# Fitting a helical minibinder to a Chloroflexota transcriptional repressor

The chemical problem at this site is to cover a partly greasy helical surface while also satisfying the polar groups around it. The target, a transcriptional repressor from a Chloroflexota bacterium, presents leucines, alanines and a tryptophan alongside threonines, glutamines and charged side chains. None of these binders has been made or assayed, so every structure and outcome here is computed.

Target sequence: MVETPTQAALQQTGVRLTPQRLAIAGLLSQTGKEASAQEVYDRVRRRHPYIGRATVFRSLDRLVAAGLAQRLERPGHVSAYVWCEPGHHHHLICTTCRNVEDLGEDAVAPLAASIAHERGFRVDHATLDFYGECRNCSSRHGRGKPVATRKRKELTNRASR

Starting binder, 63 residues: NKKRKKKRRAFLLFVLRMMIAEVKSKNKKLYKEAKELMEKYEKSGDEKLLEKAIDIAFKAINQ

The predicted pose of the binder on its target:
């Protein structure tokens, strides 16, 4: 019998997938994007209006403890969460569309080898998350020039009358 | 990437199976409906069927 990484992680950590946690895990993984705890709560309560905010936030913490989510920090000390497979440590996170891509160990291995060779430092573990813009979002900018997005000054001039 | 998308779908299917087990004792009609959609998803790979099955299971668990 083949045990999935998820089953193994739940068994090892003792984290139980209650009905509320199942719903939250499903919603988090469904989009393929990172989400704040508030964004997760807003989505969950539309379908499950009786669920408490504290229950959602605690469930996200439990998923992180089980290695089924990774906690990220957005500006302003807002926690965000991304679904991940247990033991997976490297991601590319698009700050424009919030899509998340896995970055495999083979992409990190040359850096680890360089450190071992040049510094004599044994690399046992690394966690690398890169924040930037995915190819799809970059393609849109490549078609058009960056445009100043602050047109409020022009509208404010009208209001001064 | 395609590899992460496949892993995400496998995880969603795992979640759905666990939720369907909870639904069976609560609402046999919604259980059958969600199970049928899950089976159609497994044959076709149409992610919309998976999403719909999860939605039905979510609804049933909290009623």
């Amino acid at each position: 019998m083949v045990e999935t990484p998820t089953q193994a992680a739940l068994q090892q950590t003792g984290v139980r997938l209650t009905p509320q946690r199942l719903a939250i895990a499903g919603l988090l993984s469904q989009t393929g994007k990172e989400a704040s705890a508030q964004e997760v709560y807003d989505r969950v309560r539309r379908r499950h209006p009786y669920i408490g905010r504290a229950t959602v936030f605690r469930s996200l913490d439990r998923l992180v403890a089980a290695g089924l989510a990774q906690r990220l920090e957005r500006p302003g000390h807002v926690s965000a969460y991304v679904w991940c497979e247990p033991g997976h440590h490297h991601h590319l996170i698009c700050t424009t569309c919030r899509n998340v891509e896995d970055l495999g160990e083979d992409a990190v291995a040359p850096l680890a080898a360089s450190i071992a060779h040049e510094r004599g430092f044994r690399v046992d573990h690394a966690t690398l998350d890169f924040y930037g813009e995915c190819r799809n979002c970059s393609s849109r900018h490549g078609r058009g020039k960056p445009v100043a997005t602050r047109k409020r000054k022009e509208l404010t001039n009208r209001a001064s009358r | 990437n395609k590899k992460r998308k496949k892993k995400r779908r496998a995880f969603l299917l795992f979640v759905l199976r666990m939720m369907i087990a909870e639904v069976k004792s609560k609402n046999k009609k919604l259980y059958k409906e969600a199970k049928e959609l899950m089976e159609k998803y497994e044959k076709s790979g149409d992610e919309k069927l998976l999403e719909k099955a999860i939605d039905i299971a979510f609804k049933a668990i909290n009623q």

The binder meets the target with helices 1 and 3. Every change is in the binder, and each variant is built from the running best and compared with it.

## Helix 1 and the surface around target Trp83

The first variant changes asparagine 1 to aspartate and arginine 8 to leucine, and it ranks far lower than the start. Binder Asn1, in the terminal loop, only grazes target Glu101 and Asp102. Arg8, on helix 1, hydrogen-bonds to the backbone of target Ser29 and lies against Gly32 and Trp83. The variant has no reliably predicted placement. Leucine cannot supply that hydrogen bond, and aspartate brings negative charge toward an acidic patch, so either could contribute.

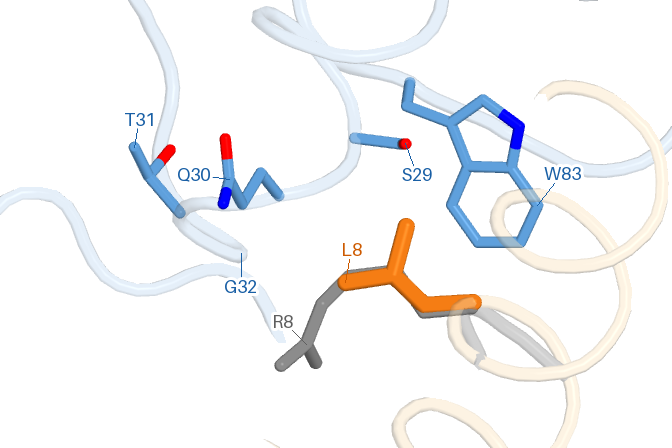
Arginine 8 to leucine, overlaid on the earlier pose near target Ser29, Gly32 and Trp83, with the old side chain gray, the new one orange and target residues blue. Here and below, any dashes link polar atoms that lie close in one sampled model; the discussion ignores those that don't recur across predictions.

Changing phenylalanine 11 to methionine and valine 15 to leucine also gives a far lower rank. The Phe11 ring sits among target Thr6, Ala25, Ser29, Leu68 and Trp83, while Val15, a helical turn along, touches target Leu22. The new complex is too uncertain to interpret. Both replacements are hydrophobic, which suggests that shape matters at one or both positions.

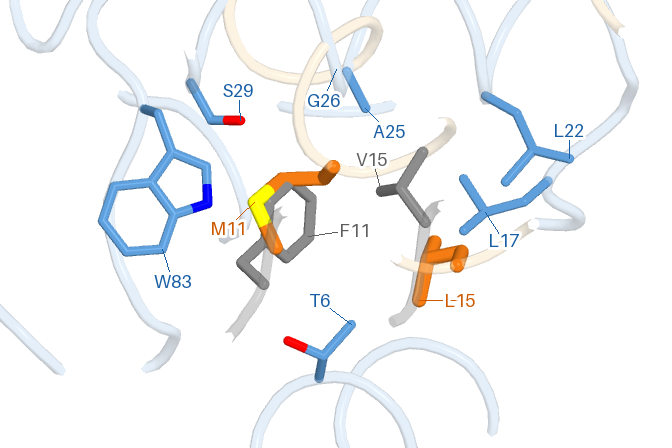
Phenylalanine 11 to methionine and valine 15 to leucine, overlaid on the earlier pose beside target Leu22, Ala25 and Trp83.

## The charged and polar edges of helix 1

With lysine 7 to arginine and phenylalanine 14 to glutamate, the design ranks higher and becomes the running best. Lys7 forms a salt bridge with target Glu85. Arg7 keeps it, adds one to target Asp102 and lies against His88, helped presumably by its broad guanidinium group. Phe14 rests on target Thr6, Gln7 and Leu10, whereas Glu14 hydrogen-bonds to target Thr4 and Thr6, whose hydroxyls are good partners for a carboxylate. Both changes are carried forward, and the credit cannot be divided.

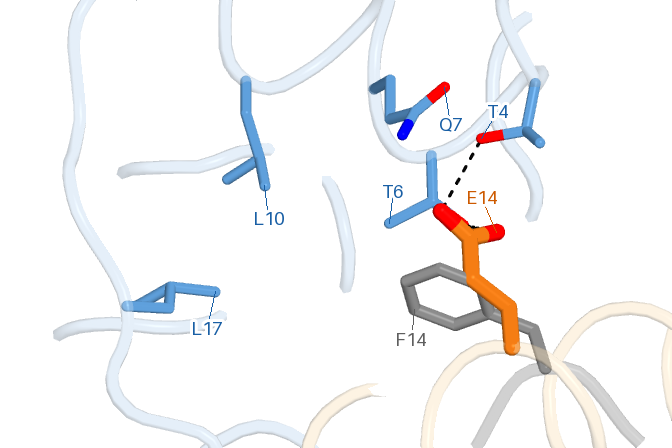
Phenylalanine 14 to glutamate, with target Thr4, Thr6, Gln7 and Leu10.

Swapping those charges, arginine 7 to glutamate and glutamate 14 to arginine, ranks far lower. No dependable binding mode emerges. Glu7 would face target Glu85 and Asp102 with a like charge, and Arg14 could not accept hydrogen bonds from the target threonines as glutamate does.

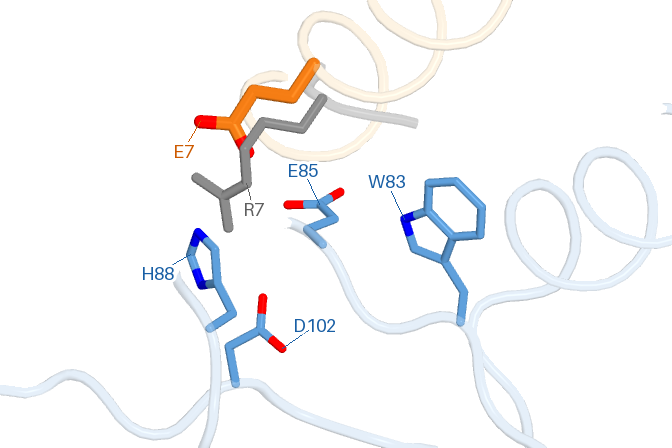
Arginine 7 to glutamate, with target Glu85, His88 and Asp102.

Arginine 4 to glutamate, paired with glutamate 14 to leucine, ranks far lower too. Arg4, early in helix 1, hydrogen-bonds to the backbone of target Trp83, leans on Val100 and forms a salt bridge with Asp102. The variant's position on the target is unresolved. Likely causes are repulsion from that aspartate and leucine's inability to hydrogen-bond with target Thr4 and Thr6.

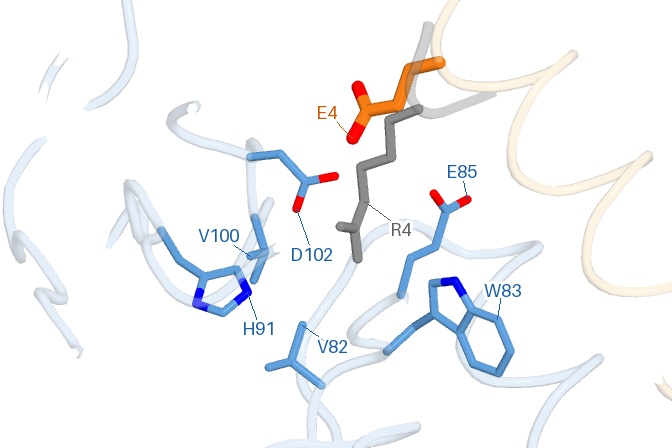
Arginine 4 to glutamate, with target Trp83, Val100 and Asp102.

## The hydrophobic faces of helices 1 and 3

Next come phenylalanine 11 to leucine and leucine 12 to phenylalanine, which together rank far lower. In the running best, Phe11 contacts target Ala25 and Trp83, and Leu12 lies over target Gly26 and Gln30. The exchange preserves composition but leaves the docking uncertain. Leucine may fill the space beside the tryptophan poorly, or a ring at position 12 may crowd the target helix.

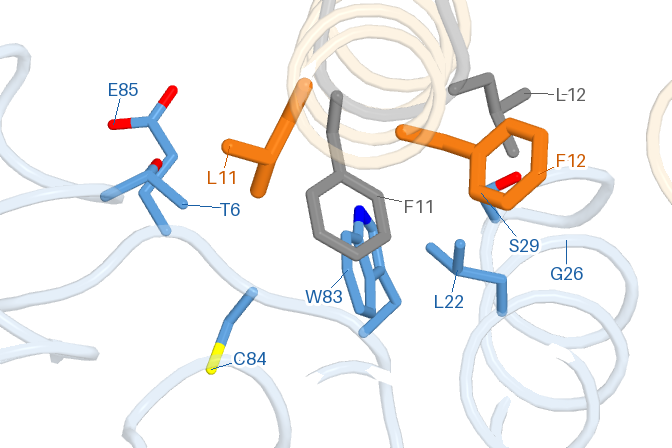
Phenylalanine 11 to leucine and leucine 12 to phenylalanine, with target Gly26, Ser29 and Trp83.

Glutamate 22 to serine with phenylalanine 58 to leucine ranks higher, and both changes enter the running best. Position 22, on helix 1, only brushes target Pro19 with either side chain. On helix 3, Phe58 contacts target Ala23, Leu27, Val44, His48 and Ile51, while Leu58 meets Gln20, Ala23 and His48.

Binder Met19, Leu50 and Ile54 gain contacts with target Leu22, Gln30 and Ala23 respectively, although binder Asn62 loses a hydrogen bond to target Gln20. The smaller side chains may let the helices settle more comfortably.

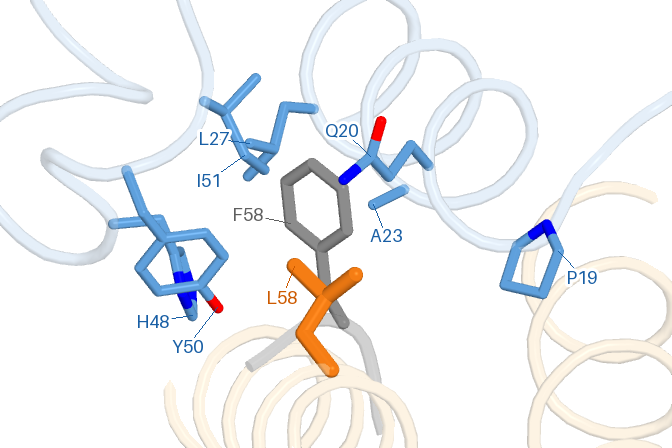
Phenylalanine 58 to leucine, with target Gln20, Ala23, Leu27, His48 and Ile51.

A variant carrying methionine 18 to isoleucine and serine 22 to glutamate ranks lower. Position 18, on helix 1, touches target Leu22 before and after. Glu22 rests more fully on target Pro19 than serine does, and binder Leu58 reaches target Ile51. However, binder Glu14 loses its hydrogen bond to target Thr6, binder Asn62 loses one to target Tyr50, and binder Met19 leaves target Leu22. Extra local contact apparently comes at a cost elsewhere.

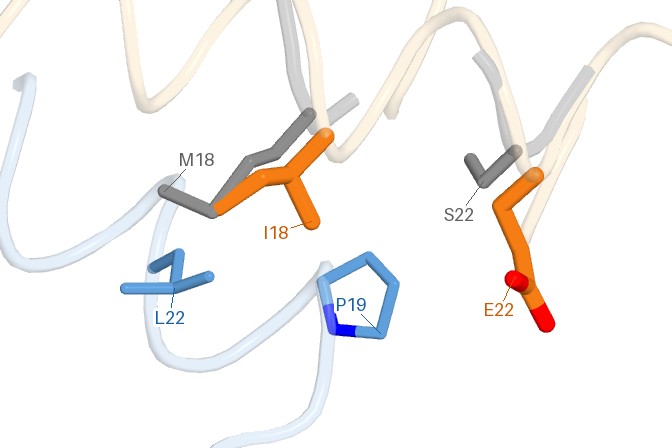
Methionine 18 to isoleucine and serine 22 to glutamate, with target Pro19 and Leu22.

## Side-chain reach along helix 1

The rank is far lower for arginine 8 to histidine plus glutamate 14 to leucine. Arg8 at this stage spans target Ser29, Gly32 and Trp83 and hydrogen-bonds to the Gln30 backbone. The variant cannot be placed with confidence. Histidine is shorter and usually neutral, and Leu14 again lacks the means to bond with the target threonines, so neither change can be singled out.

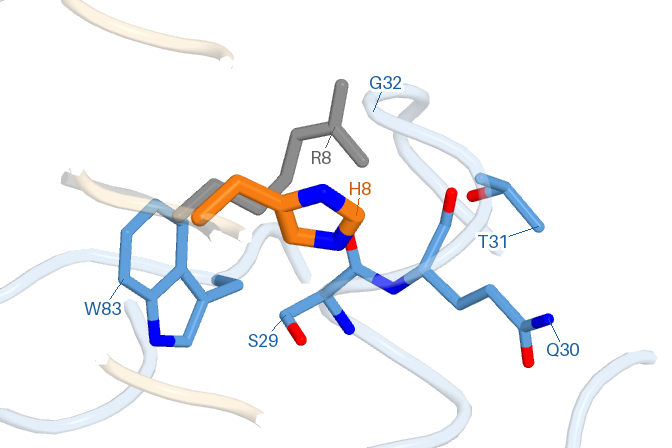
Arginine 8 to histidine, with target Ser29, Gln30, Gly32 and Trp83.

Two shorter side chains, from arginine 7 to threonine and glutamate 14 to aspartate, leave the design ranking far lower. Thr7 hydrogen-bonds to target Glu85, but the salt bridges and the His88 contact are gone. Asp14 bonds to target Thr4 and no longer to Thr6. Binder Phe11 and Met18 pick up target Thr6 and Leu10 respectively, while binder Leu12 loses target Gln30. Polarity alone seems insufficient without the right reach and charge.

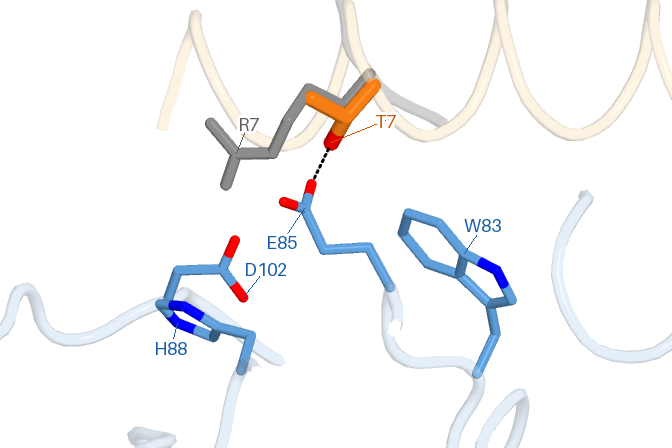
Arginine 7 to threonine, with target Glu85, His88 and Asp102.

Phenylalanine 11 to tryptophan, together with methionine 19 to arginine, ranks far lower. Phe11 fits against target Ala25, Ser29 and Trp83, and Met19 covers target Leu22 and Ala23. No trustworthy arrangement is predicted for the variant. The larger ring may not fit, and arginine would put a charge on a nonpolar patch.

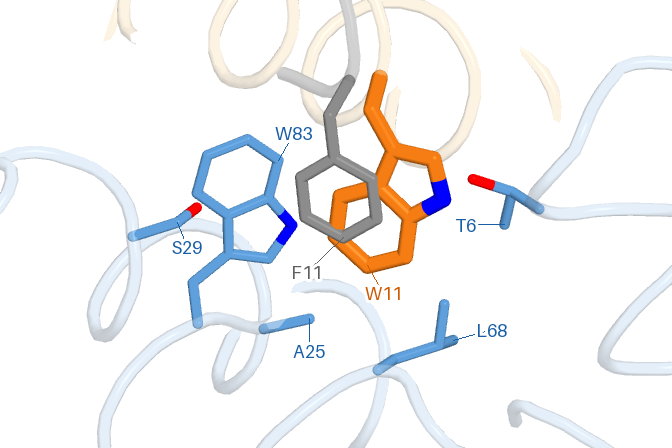
Phenylalanine 11 to tryptophan, overlaid on the earlier pose near target Ala25, Ser29, Leu68 and Trp83.

## Helix 3 and its neighbors on helix 1

On helix 3, glutamate 51 to isoleucine and isoleucine 54 to lysine produce a variant that ranks far lower. Binder Glu51 lies against target Gln30, and Ile54 against target Ala23. How the variant would sit is unclear. The pair puts a greasy group beside an amide and a charge beside a methyl group, plausibly a mismatch at both spots.

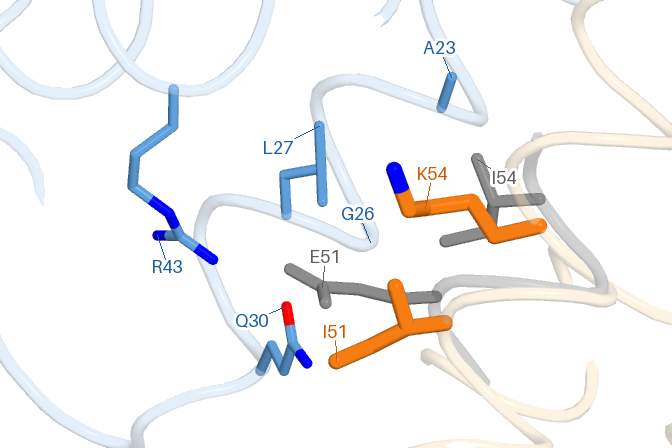
Isoleucine 54 to lysine and glutamate 51 to isoleucine, overlaid on the earlier pose near target Ala23, Leu27 and Gln30.

Valine 15 to isoleucine with aspartate 55 to glutamate ranks lower. Ile15 keeps valine's contact with target Leu22. Asp55 forms a salt bridge with target Arg47 and a hydrogen bond with His48, but Glu55 merely skims the histidine.

Binder Glu47 gains a hydrogen bond to target Gln30, and binder Glu51 meets target Arg47. Meanwhile, binder Leu12 loses target Gln30 and binder Asn62 its bond to target Tyr50. The extra methylene at position 55 probably misplaces the carboxylate, though Ile15 may share the blame.

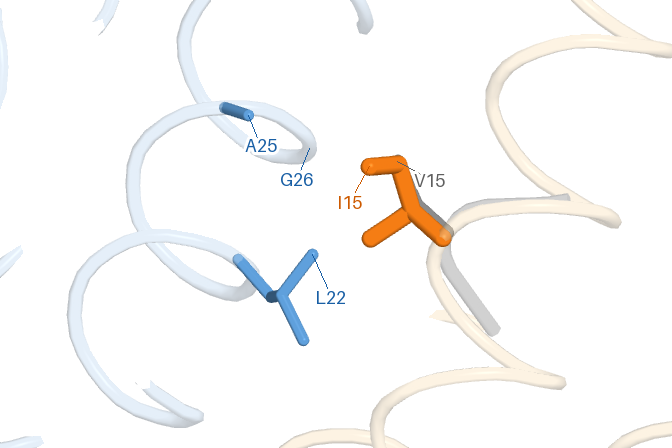
Valine 15 to isoleucine, with target Leu22, Ala25 and Gly26.

Methionine 18 to isoleucine, this time with isoleucine 20 to leucine, ranks higher and becomes the running best. Ile18 still touches target Leu22, and binder position 20, also on helix 1, makes no consistent target contact in either form. Binder Ser22, Leu58 and Asn62 gain contacts with target Pro19, Ile51 and Gln20 respectively, the last a hydrogen bond. Binder Arg8, Phe11 and Met19 give up target Gly32, Ser29 and Leu22.

These shifts do not clearly explain the gain. They may reflect altered packing within the binder. The result also suggests that Glu22 was the liability in the earlier Ile18 variant, although Leu20 could be compensating here.

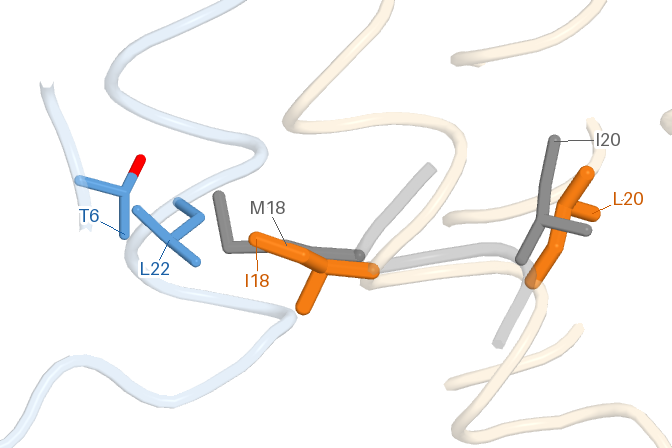
Methionine 18 to isoleucine and isoleucine 20 to leucine, with target Thr6 and Leu22.

## The surface from target Ala23 to Trp83

Changing both phenylalanine 11 and isoleucine 54 to lysine ranks far lower. Phe11 now nestles against target Ala25, Leu68 and Trp83, while Ile54 has only a glancing contact with target Gln30. The variant finds no convincing placement. Burying a lysine in place of the ring should be costly, and Lys54 might also disturb the binder's own packing.

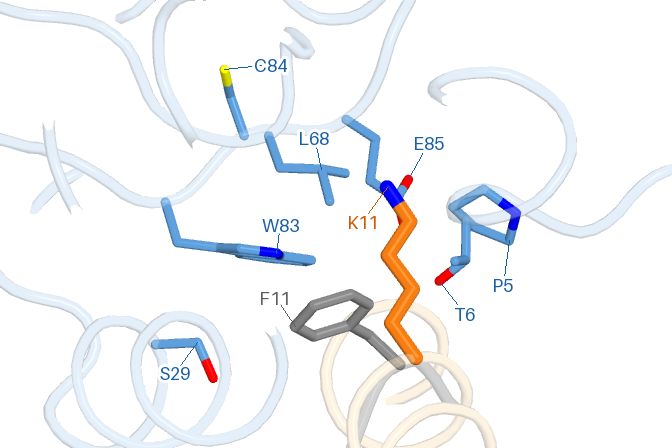
Phenylalanine 11 to lysine, overlaid on the earlier pose near target Ser29, Leu68 and Trp83.

The combination of arginine 8 to tyrosine and methionine 19 to glutamate ranks far lower. Arg8 runs along target Ser29 and Trp83, and Met19 touches target Ala23. The modelled complex is again unreliable. Tyrosine lacks arginine's charge and flexibility, while a carboxylate would give up its water for little return beside an alanine.

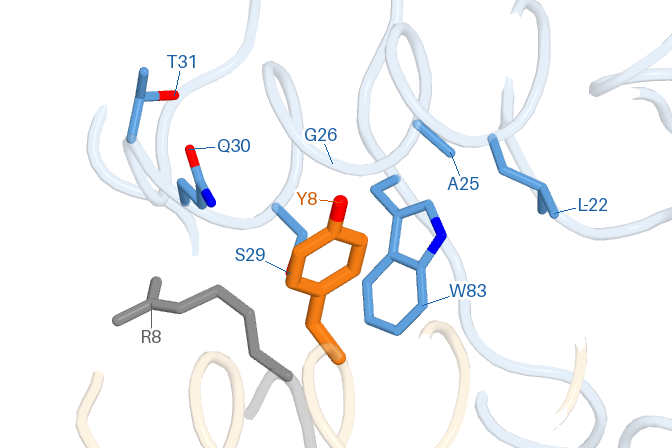
Arginine 8 to tyrosine, with target Ser29, Gln30 and Trp83.

Arginine 8 to isoleucine with isoleucine 54 to threonine ranks far lower. Ile8 retains the contacts with target Ser29 and Trp83, and position 54 trades a light touch on target Gln30 for one on Ala23. Binder Phe11 regains target Ser29, but binder Glu51 loses target Gln30 and binder Asn62 loses target Ile51. These modest shifts do not account for so large a drop. The missing positive charge or weaker hydrophobic packing at position 54 might.

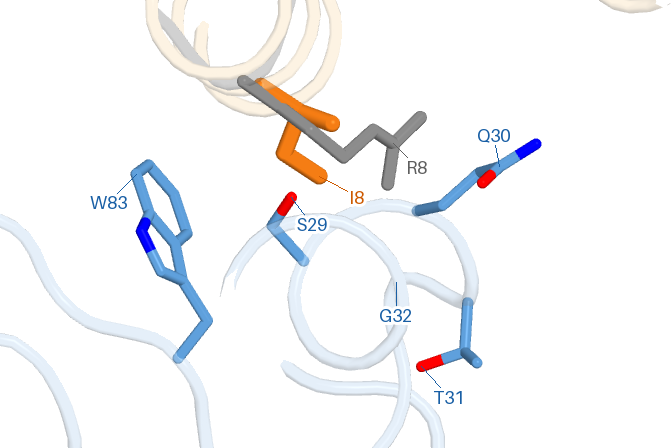
Arginine 8 to isoleucine, with target Ser29, Gly32 and Trp83.

## The complete interface

The best design overall carries lysine 7 to arginine, phenylalanine 14 to glutamate, methionine 18 to isoleucine, isoleucine 20 to leucine, glutamate 22 to serine and phenylalanine 58 to leucine. It ranks far higher than the start, and its interface is predicted with confidence.

Final binder: NKKRKKRRRAFLLEVLRIMLASVKSKNKKLYKEAKELMEKYEKSGDEKLLEKAIDIALKAINQ

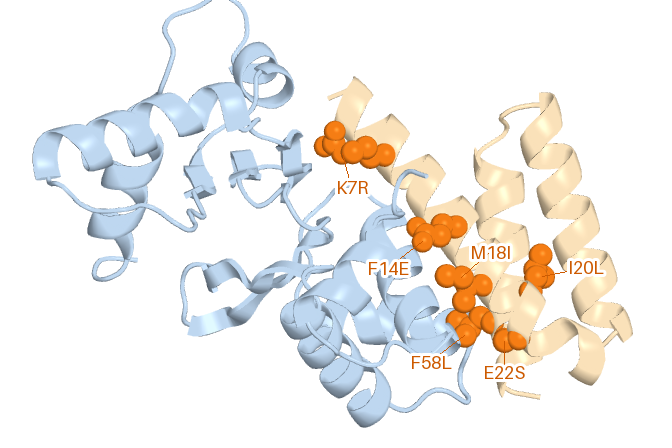
The whole final complex, with the target pale blue, the binder pale orange and side chains that differ from the start as orange spheres.

Because the changes come in pairs, the preferences at individual positions are inferences. On helix 1, the predictions favor arginines at binder positions 4 and 7, facing the acidic patch of target Glu85 and Asp102. They also favor Arg8 and Phe11 against target Trp83, and a glutamate at position 14, long enough to reach both target Thr4 and Thr6. Binder Leu12, Val15, Ile18 and Met19 provide nonpolar cover for the target helix from Leu22 to Gln30, with a small serine at binder position 22 beside target Pro19.

On helix 3, the favored arrangement has Glu51 beside target Gln30, a hydrophobic residue at position 54, a short aspartate at 55 for target Arg47 and His48, and leucine at 58 over target Ala23. Binder Ile61 and Asn62 finish the interface at target Pro19 and Gln20.

The predictions argue against acidic residues facing the acidic patch, charges at binder positions 11, 19 and 54, and replacing Arg8 or Phe11. Even conservative changes deserve caution where a carboxylate's reach sets its hydrogen bonds, as at binder positions 14 and 55.